# Editing a minibinder against a staphylococcal LytTR-type domain

A phenylalanine sits in a loop between two strands of the target, an HTH LytTR-type domain-containing protein from Staphylococcus. A 64-residue minibinder runs past it, pairing its own strand with the target's and resting its helices on nearby hydrophobic side chains. All structures and binding outcomes here come from computation, not experiment.

Target: MKVKVVYDQTLDEDEIILYAHKDANNLSDIINSIQQLSQNILFPGKYNETIYYLKPQDIICFRIENKILNVITAQRQYTMNQRLYEIKAQLNHSFLQISKSEIINVNFIDYLTLNKKWHD

Starting binder: MSEEKIKAMEKAYELKDKVENSNLSRKEKIELLKEIIKIPVEYFGDGEDEDFSYKIKLGPKPLQ

Structure prediction before any mutation:
């Protein structure tokens, strides 16, 4: 099988377009393998004693508060029994660590303020 | 205030102005915001010192 890569920066980072002959050998197996590899890692968040498997695109941030790792979404706040550095290794390029205790999803930034303090 | 810190923050302001005043794609905005945020995080850690401060407001809606 011959593979050529053409970069298209108009695509999102998680998008791939396949241009293939409809009758290409093993095409369905290739598509299934790509879909299986692209499956997002899910994060196990605890809420009211129940474990929910969270999609990265739904996570606003990871934050340590009172020695507990919290995962914040639009719906609710979960806890995780893992360390922040372990989570960082599993995160995609949309996540940025901004302190020792916090990793944010850049997709959820509402606004950023930068201020210069005047000294007279 | 060190010259390196001043230059870094001037770069951060330049990039922030580009994001706010340019018709950028979602992907381009994300990459610029990452570069903008890295600058004060590297120098201030917890968001502020005597010369500069920064604040990141997170919302329930993804960047458009």
């Amino acid at each position: 099988m011959k593979v050529k890569v053409v970069y298209d920066q108009t695509l999102d980072e998680d998008e791939i377009i396949l241009y293939a002959h409809k009758d290409a050998n093993n095409l369905s197996d290739i598509i299934n393998s790509i879909q299986q590899l692209s499956q997002n890692i899910l994060f196990p968040g605890k809420y009211n004693e129940t474990i929910y498997y969270l999609k990265p695109q739904d996570i606003i941030c990871f934050r340590i508060e009172n020695k507990i790792l919290n995962v914040i979404t639009a719906q609710r706040q979960y806890t995780m029994n893992q360390r922040l550095y372990e989570i960082k290794a599993q995160l995609n390029h949309s996540f940025l660590q901004i302190s020792k205790s916090e990793i944010i999803n850049v997709n959820f930034i509402d606004y950023l303020t930068l201020n210069k303090k005047w000294h007279d | 205030m060190s010259e390196e810190k001043i230059k870094a923050m001037e770069k951060a302001y330049e990039l922030k102005d580009k994001v706010e005043n340019s018709n950028l794609s979602r992907k381009e905005k994300i990459e610029l915001l990452k570069e903008i945020i890295k600058i004060p995080v590297e120098y201030f850690g917890d968001g502020e010192d005597e010369d500069f401060s920064y604040k990141i407001k997170l919302g329930p809606k993804p960047l458009q």

Each candidate edits the current lead, initially the starting binder.

## Candidate 1: I30V/P60K

Binder I30, in helix 2, rests on target V106, while loop residue P60 grazes target I60, A74 and F108. I30V/P60K is predicted to render the binder more potent, and becomes the current lead. V30 keeps its contact and K60 settles against target A74. That packing may help, although neither edit is isolated.

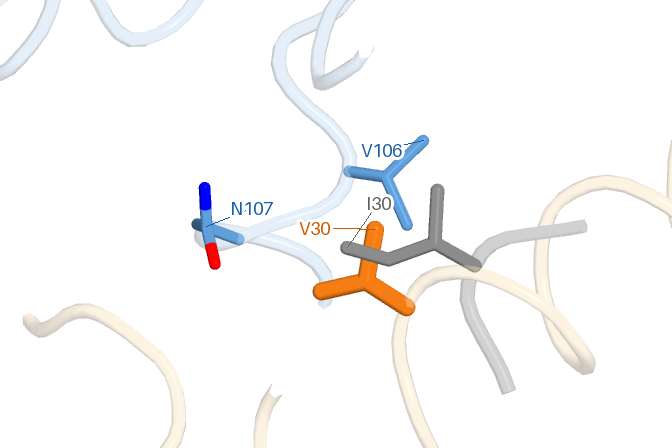
I30V beside target V106 and N107, with the old side chain gray, the new one orange and target residues blue. Dashes in these pictures mark polar contacts in a single prediction; the description keeps to bonds found in a majority of the models.

## Candidate 2: E50P/D51Y

In the loop before the binder's strand, the backbones of E50 and D51 hydrogen-bond to target H119 and K117, respectively. Predicted affinity worsens greatly, and the lead stands. No reliable pose emerges. Proline may distort the approach to the strand, or tyrosine may fit poorly.

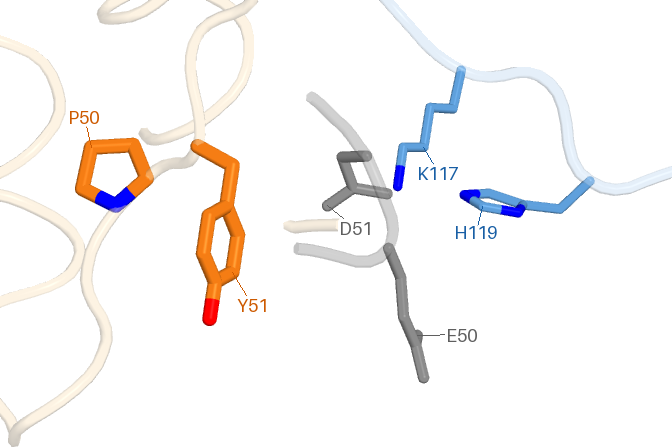
E50P/D51Y, laid onto the earlier pose, near target K117 and H119.

## Candidate 3: V30I/P62Y

Binder V30 contacts target V106, and loop residue P62 lies against target F108. Set against the current lead, this variant shows far inferior modelled binding and is dropped. Its placement is uncertain. Since the starting binder accommodates I30, suspicion falls on replacing the compact, rigid proline.

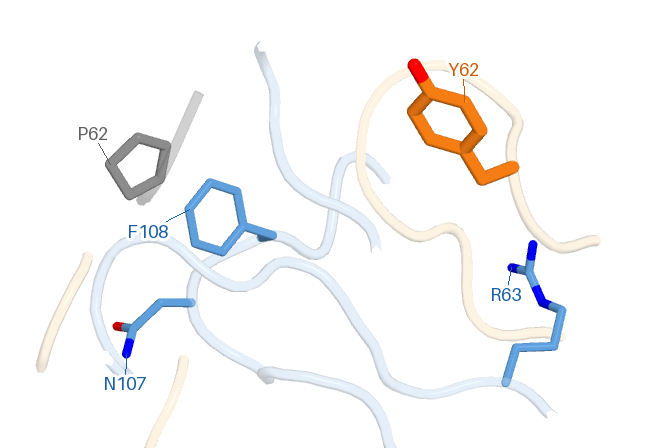
P62Y, laid onto the earlier pose, near target R63, N107 and F108.

## Candidate 4: K27Y/F52Y

Binder K27, in helix 2, forms salt bridges with target D12 and E15; strand residue F52 contacts target K116. Per the model, the pair probably lowers affinity, and it is discarded. Y27 meets target H93 and Y52 adds target L114, which binder Y13 and K16 relinquish. The lost charge pairing and helix contacts may outweigh these gains.

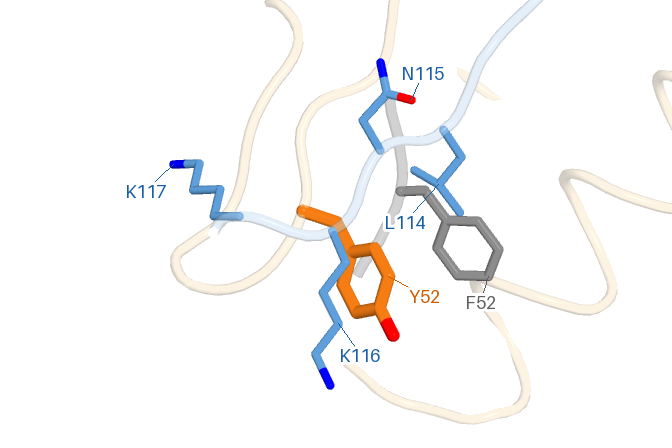
F52Y near target L114 and K116, with the old binder laid onto the new pose.

## Candidate 5: E50P/L63I

Binder E50 bonds through its backbone to target H119, while L63, in the tail, both bonds to and rests on target N107. The edits are expected to make binding less potent, so the lead stays. I63 preserves both interactions, but P50 merely brushes target K117, and binder R26 loses its bond to target N107. Proline's restricted backbone is a plausible cause.

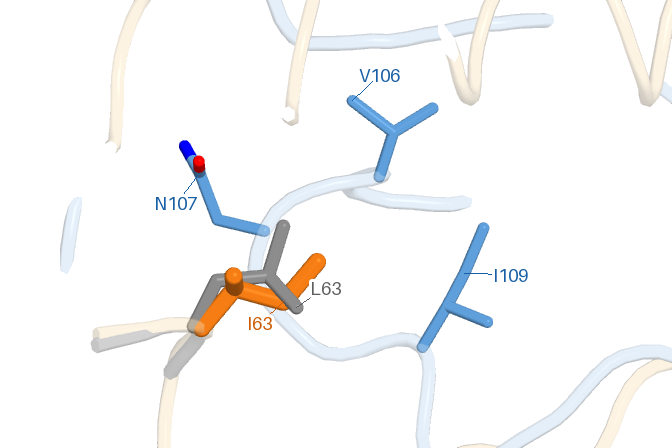
L63I beside target V106, N107 and I109.

## Candidate 6: P40L/L63I

Binder P40, in helix 2, scarcely reaches target L114, and L63 engages target N107. Computed affinity improves greatly, making this the current lead. L40 now packs against target L114, while I63 keeps the tail's contacts. Binder M9, K16 and K34 gain packing, although the loop from E48 to E50 loses polar interactions. Leucine plausibly both fills a hydrophobic gap and regularizes the helix, though the edits arrive together.

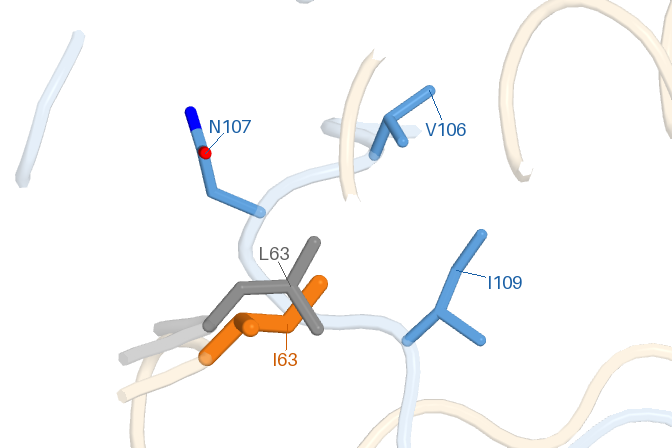
L63I near target V106, N107 and I109.

## Candidate 7: I56D/K61I

Binder strand residue I56 nestles among target I98, I104, I109 and L112; loop residue K61 skims target N107 and F108. Compared with the current lead, predicted binding is far inferior, and the variant is rejected. No dependable pose is found, probably because burying aspartate's charge among hydrocarbon side chains is costly.

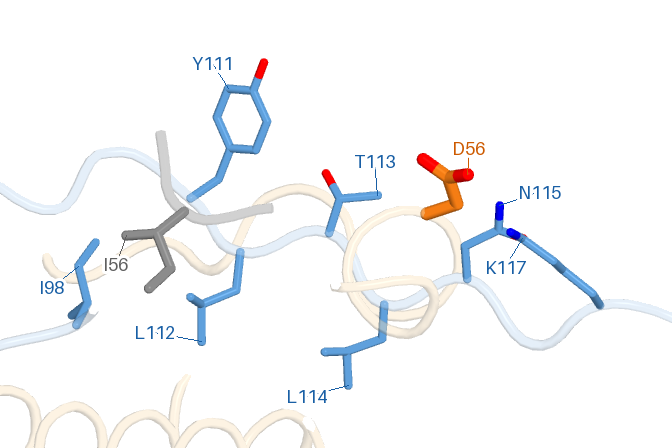
I56D, laid onto the earlier pose, near target I98 and L112.

## Candidate 8: I37L/G59D

Binder I37, in helix 2, contacts target L96 and I109, and loop residue G59 shares a backbone hydrogen bond with target F108. The model suggests lower affinity, so neither edit is kept. Those contacts persist, but D59 lies against target D110, where like charges may repel. Binder K34 also loses target L96.

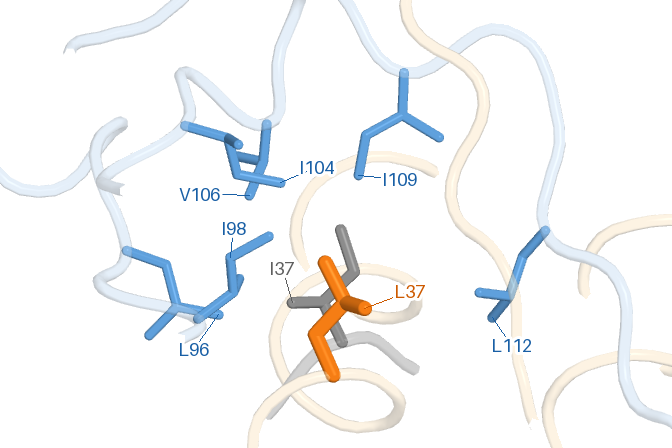
I37L among target L96, I98 and I109.

## Candidate 9: K16Y/G59Q

Binder K16, in helix 1, lies across target L112 and L114, while G59 bonds to target F108. K16Y/G59Q is predicted to leave the binder about equally potent, and the lead is unchanged. Y16 and Q59 add hydrogen bonds to the backbones of target L112 and I109, respectively, without evident benefit. A neutral side chain appears tolerable beside target D110.

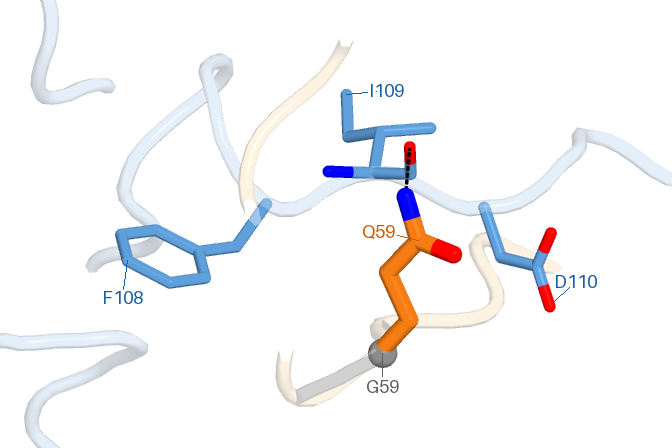
G59Q beside target F108, I109 and D110.

## Candidate 10: L33F/V41T

In the binder's second helix, L33 touches target V106 and L112, and V41 touches target I98. Modelled affinity is roughly maintained, and the edits are not adopted. F33 trades target V106 for I109, while T41 retains valine's contact, suggesting an even exchange of packing.

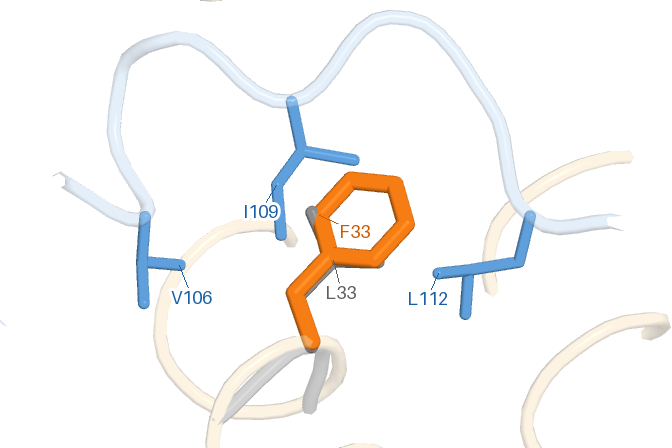
L33F among target V106, I109 and L112.

## Candidate 11: E50R/K55Y

Binder E50 now only grazes target K117, and strand residue K55 pairs with the backbone of target T113. Against the current lead, computed binding proves far inferior, and the pair is dropped. R50 finds no stable partner; Y55 keeps the pairing and adds target N115. Binder M9 and Y13 lose interactions with target K116, which may contribute.

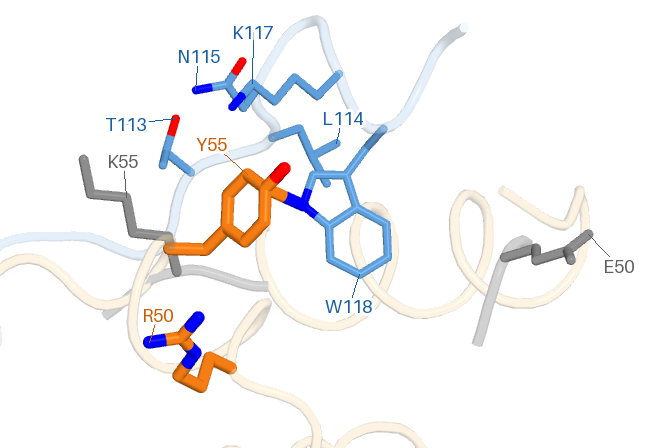
E50R/K55Y near target T113, N115 and K117.

## Candidate 12: V30H/Y54L

Binder V30 lightly touches target V106 and N107, as strand residue Y54 does target T113 and L114. Per the model, affinity probably falls sharply, so the lead holds. H30 contacts target V106 and L54 contacts target L112 and L114, but binder Y13 loses its hydrogen bonds to target L114 and K116. The new packing may come at the expense of helix 1.

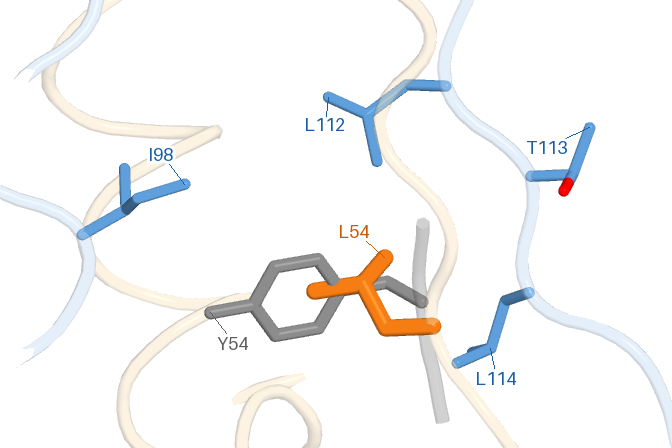
Y54L near target L112, T113 and L114.

## Candidate 13: K55H/I63L

Binder K55 and I63 make backbone hydrogen bonds with target T113 and N107, respectively. The variant is expected to be about equally potent and is not retained. Both bonds survive. Restoring leucine at no apparent cost points to P40L as the likelier source of candidate 6's gain.

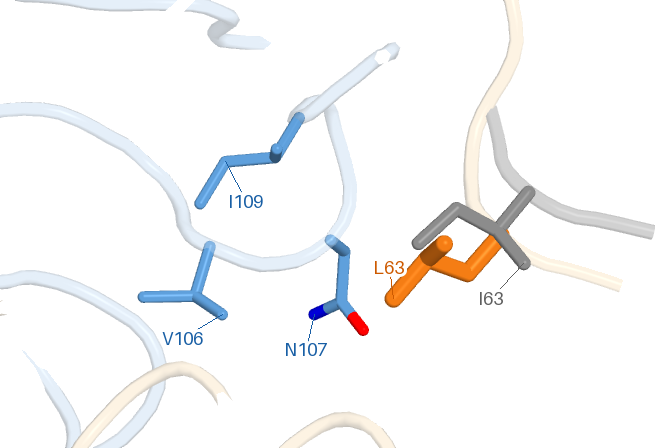
I63L beside target V106, N107 and I109.

## Candidate 14: K34M/K55V

Binder K34, in helix 2, hydrogen-bonds to the backbone of target H93 and lies along target L96 and V106; K55 pairs with target T113. Predicted affinity worsens greatly, and the edits are discarded. The binder cannot be placed reliably. Methionine cannot donate lysine's side-chain hydrogen bond, although K55V may share the blame.

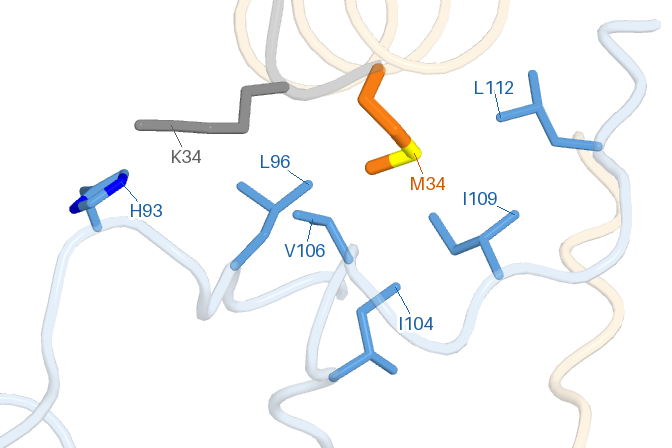
K34M near target H93, L96 and V106.

## Candidate 15: I36M/E50L

Binder I36, in helix 2, rests on target L112, and E50 skirts target K117. Set against the current lead, modelled binding is far inferior, and the variant is rejected. M36 keeps its partner and L50 meets target K116, but the pose shifts: binder D51 and S53 now pair with target N115 and T113, a slip of two residues. Leucine may encourage this alternative register.

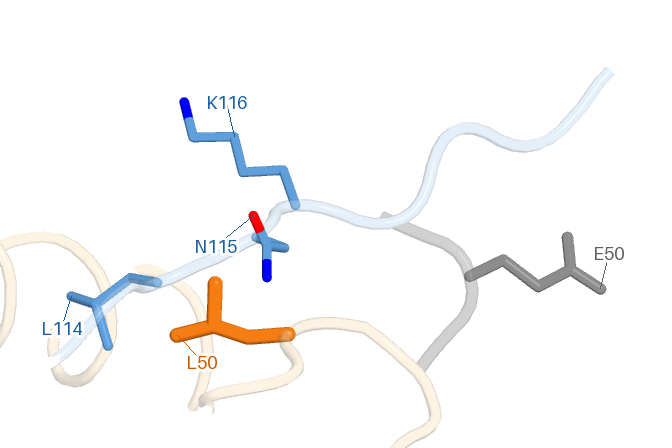
E50L near target L114, N115 and K116, with the old binder laid onto the new pose.

## Candidate 16: E42K/F52L

Binder E42, in helix 2, has no lasting target contact, while F52 lies on target L114 and N115. Per the model, the pair probably leaves affinity about the same, and the lead remains. K42 also lacks a partner, and L52 keeps both contacts while adding target K116, so an aromatic ring seems unnecessary here.

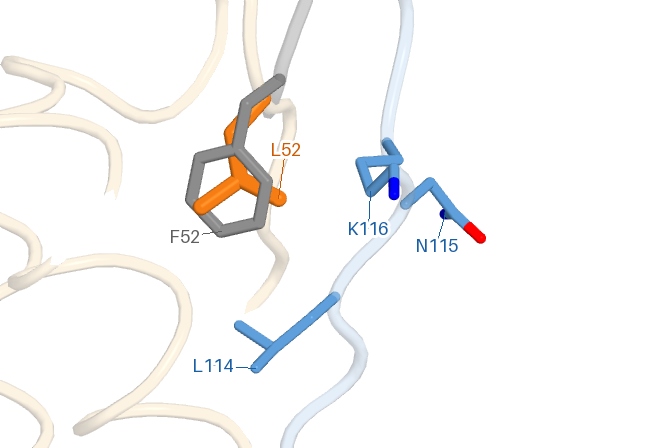
F52L beside target L114, N115 and K116.

## What the target wants from a binder

The best design is candidate 6, which carries I30V/P40L/P60K/L63I and is predicted to bind far better than the starting binder.

Final binder: MSEEKIKAMEKAYELKDKVENSNLSRKEKVELLKEIIKILVEYFGDGEDEDFSYKIKLGKKPIQ

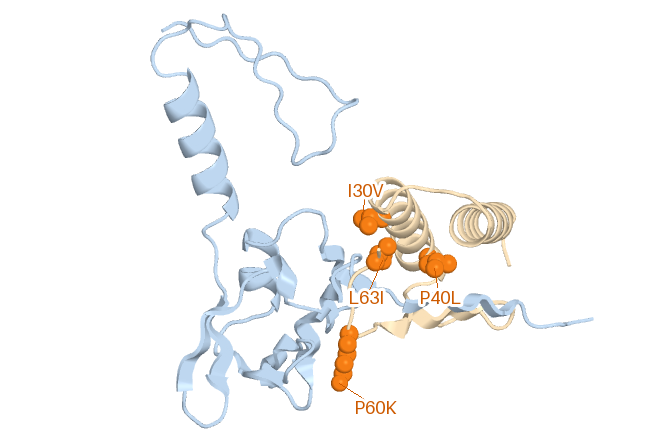
The final complex, with the target pale blue, the binder pale orange and side chains that differ from the start as orange spheres.

The predictions favor strand pairing held in register, with binder D51, S53, K55, K57 and G59 bonding along the target backbone from K117 to F108. Aliphatic side chains at binder positions 56 and 58 cover the target's isoleucine cluster. Helix 2 extends that cover with hydrophobic residues at 33, 36 and 37, and with L40 against target L114. Binder Y13 and K34 supply side-chain hydrogen bonds to the target backbone, and P62 fits against target F108.

Binder positions 16, 33, 41, 42, 52 and 63 appear to tolerate some substitution. Although paired edits leave individual blame uncertain, the predictions disfavor a charge at binder position 56, an acid beside target D110, proline or leucine at binder position 50, and replacement of binder K34 or P62. Extra contacts seem to count for little when they displace helix 1 or shift the strand pairing.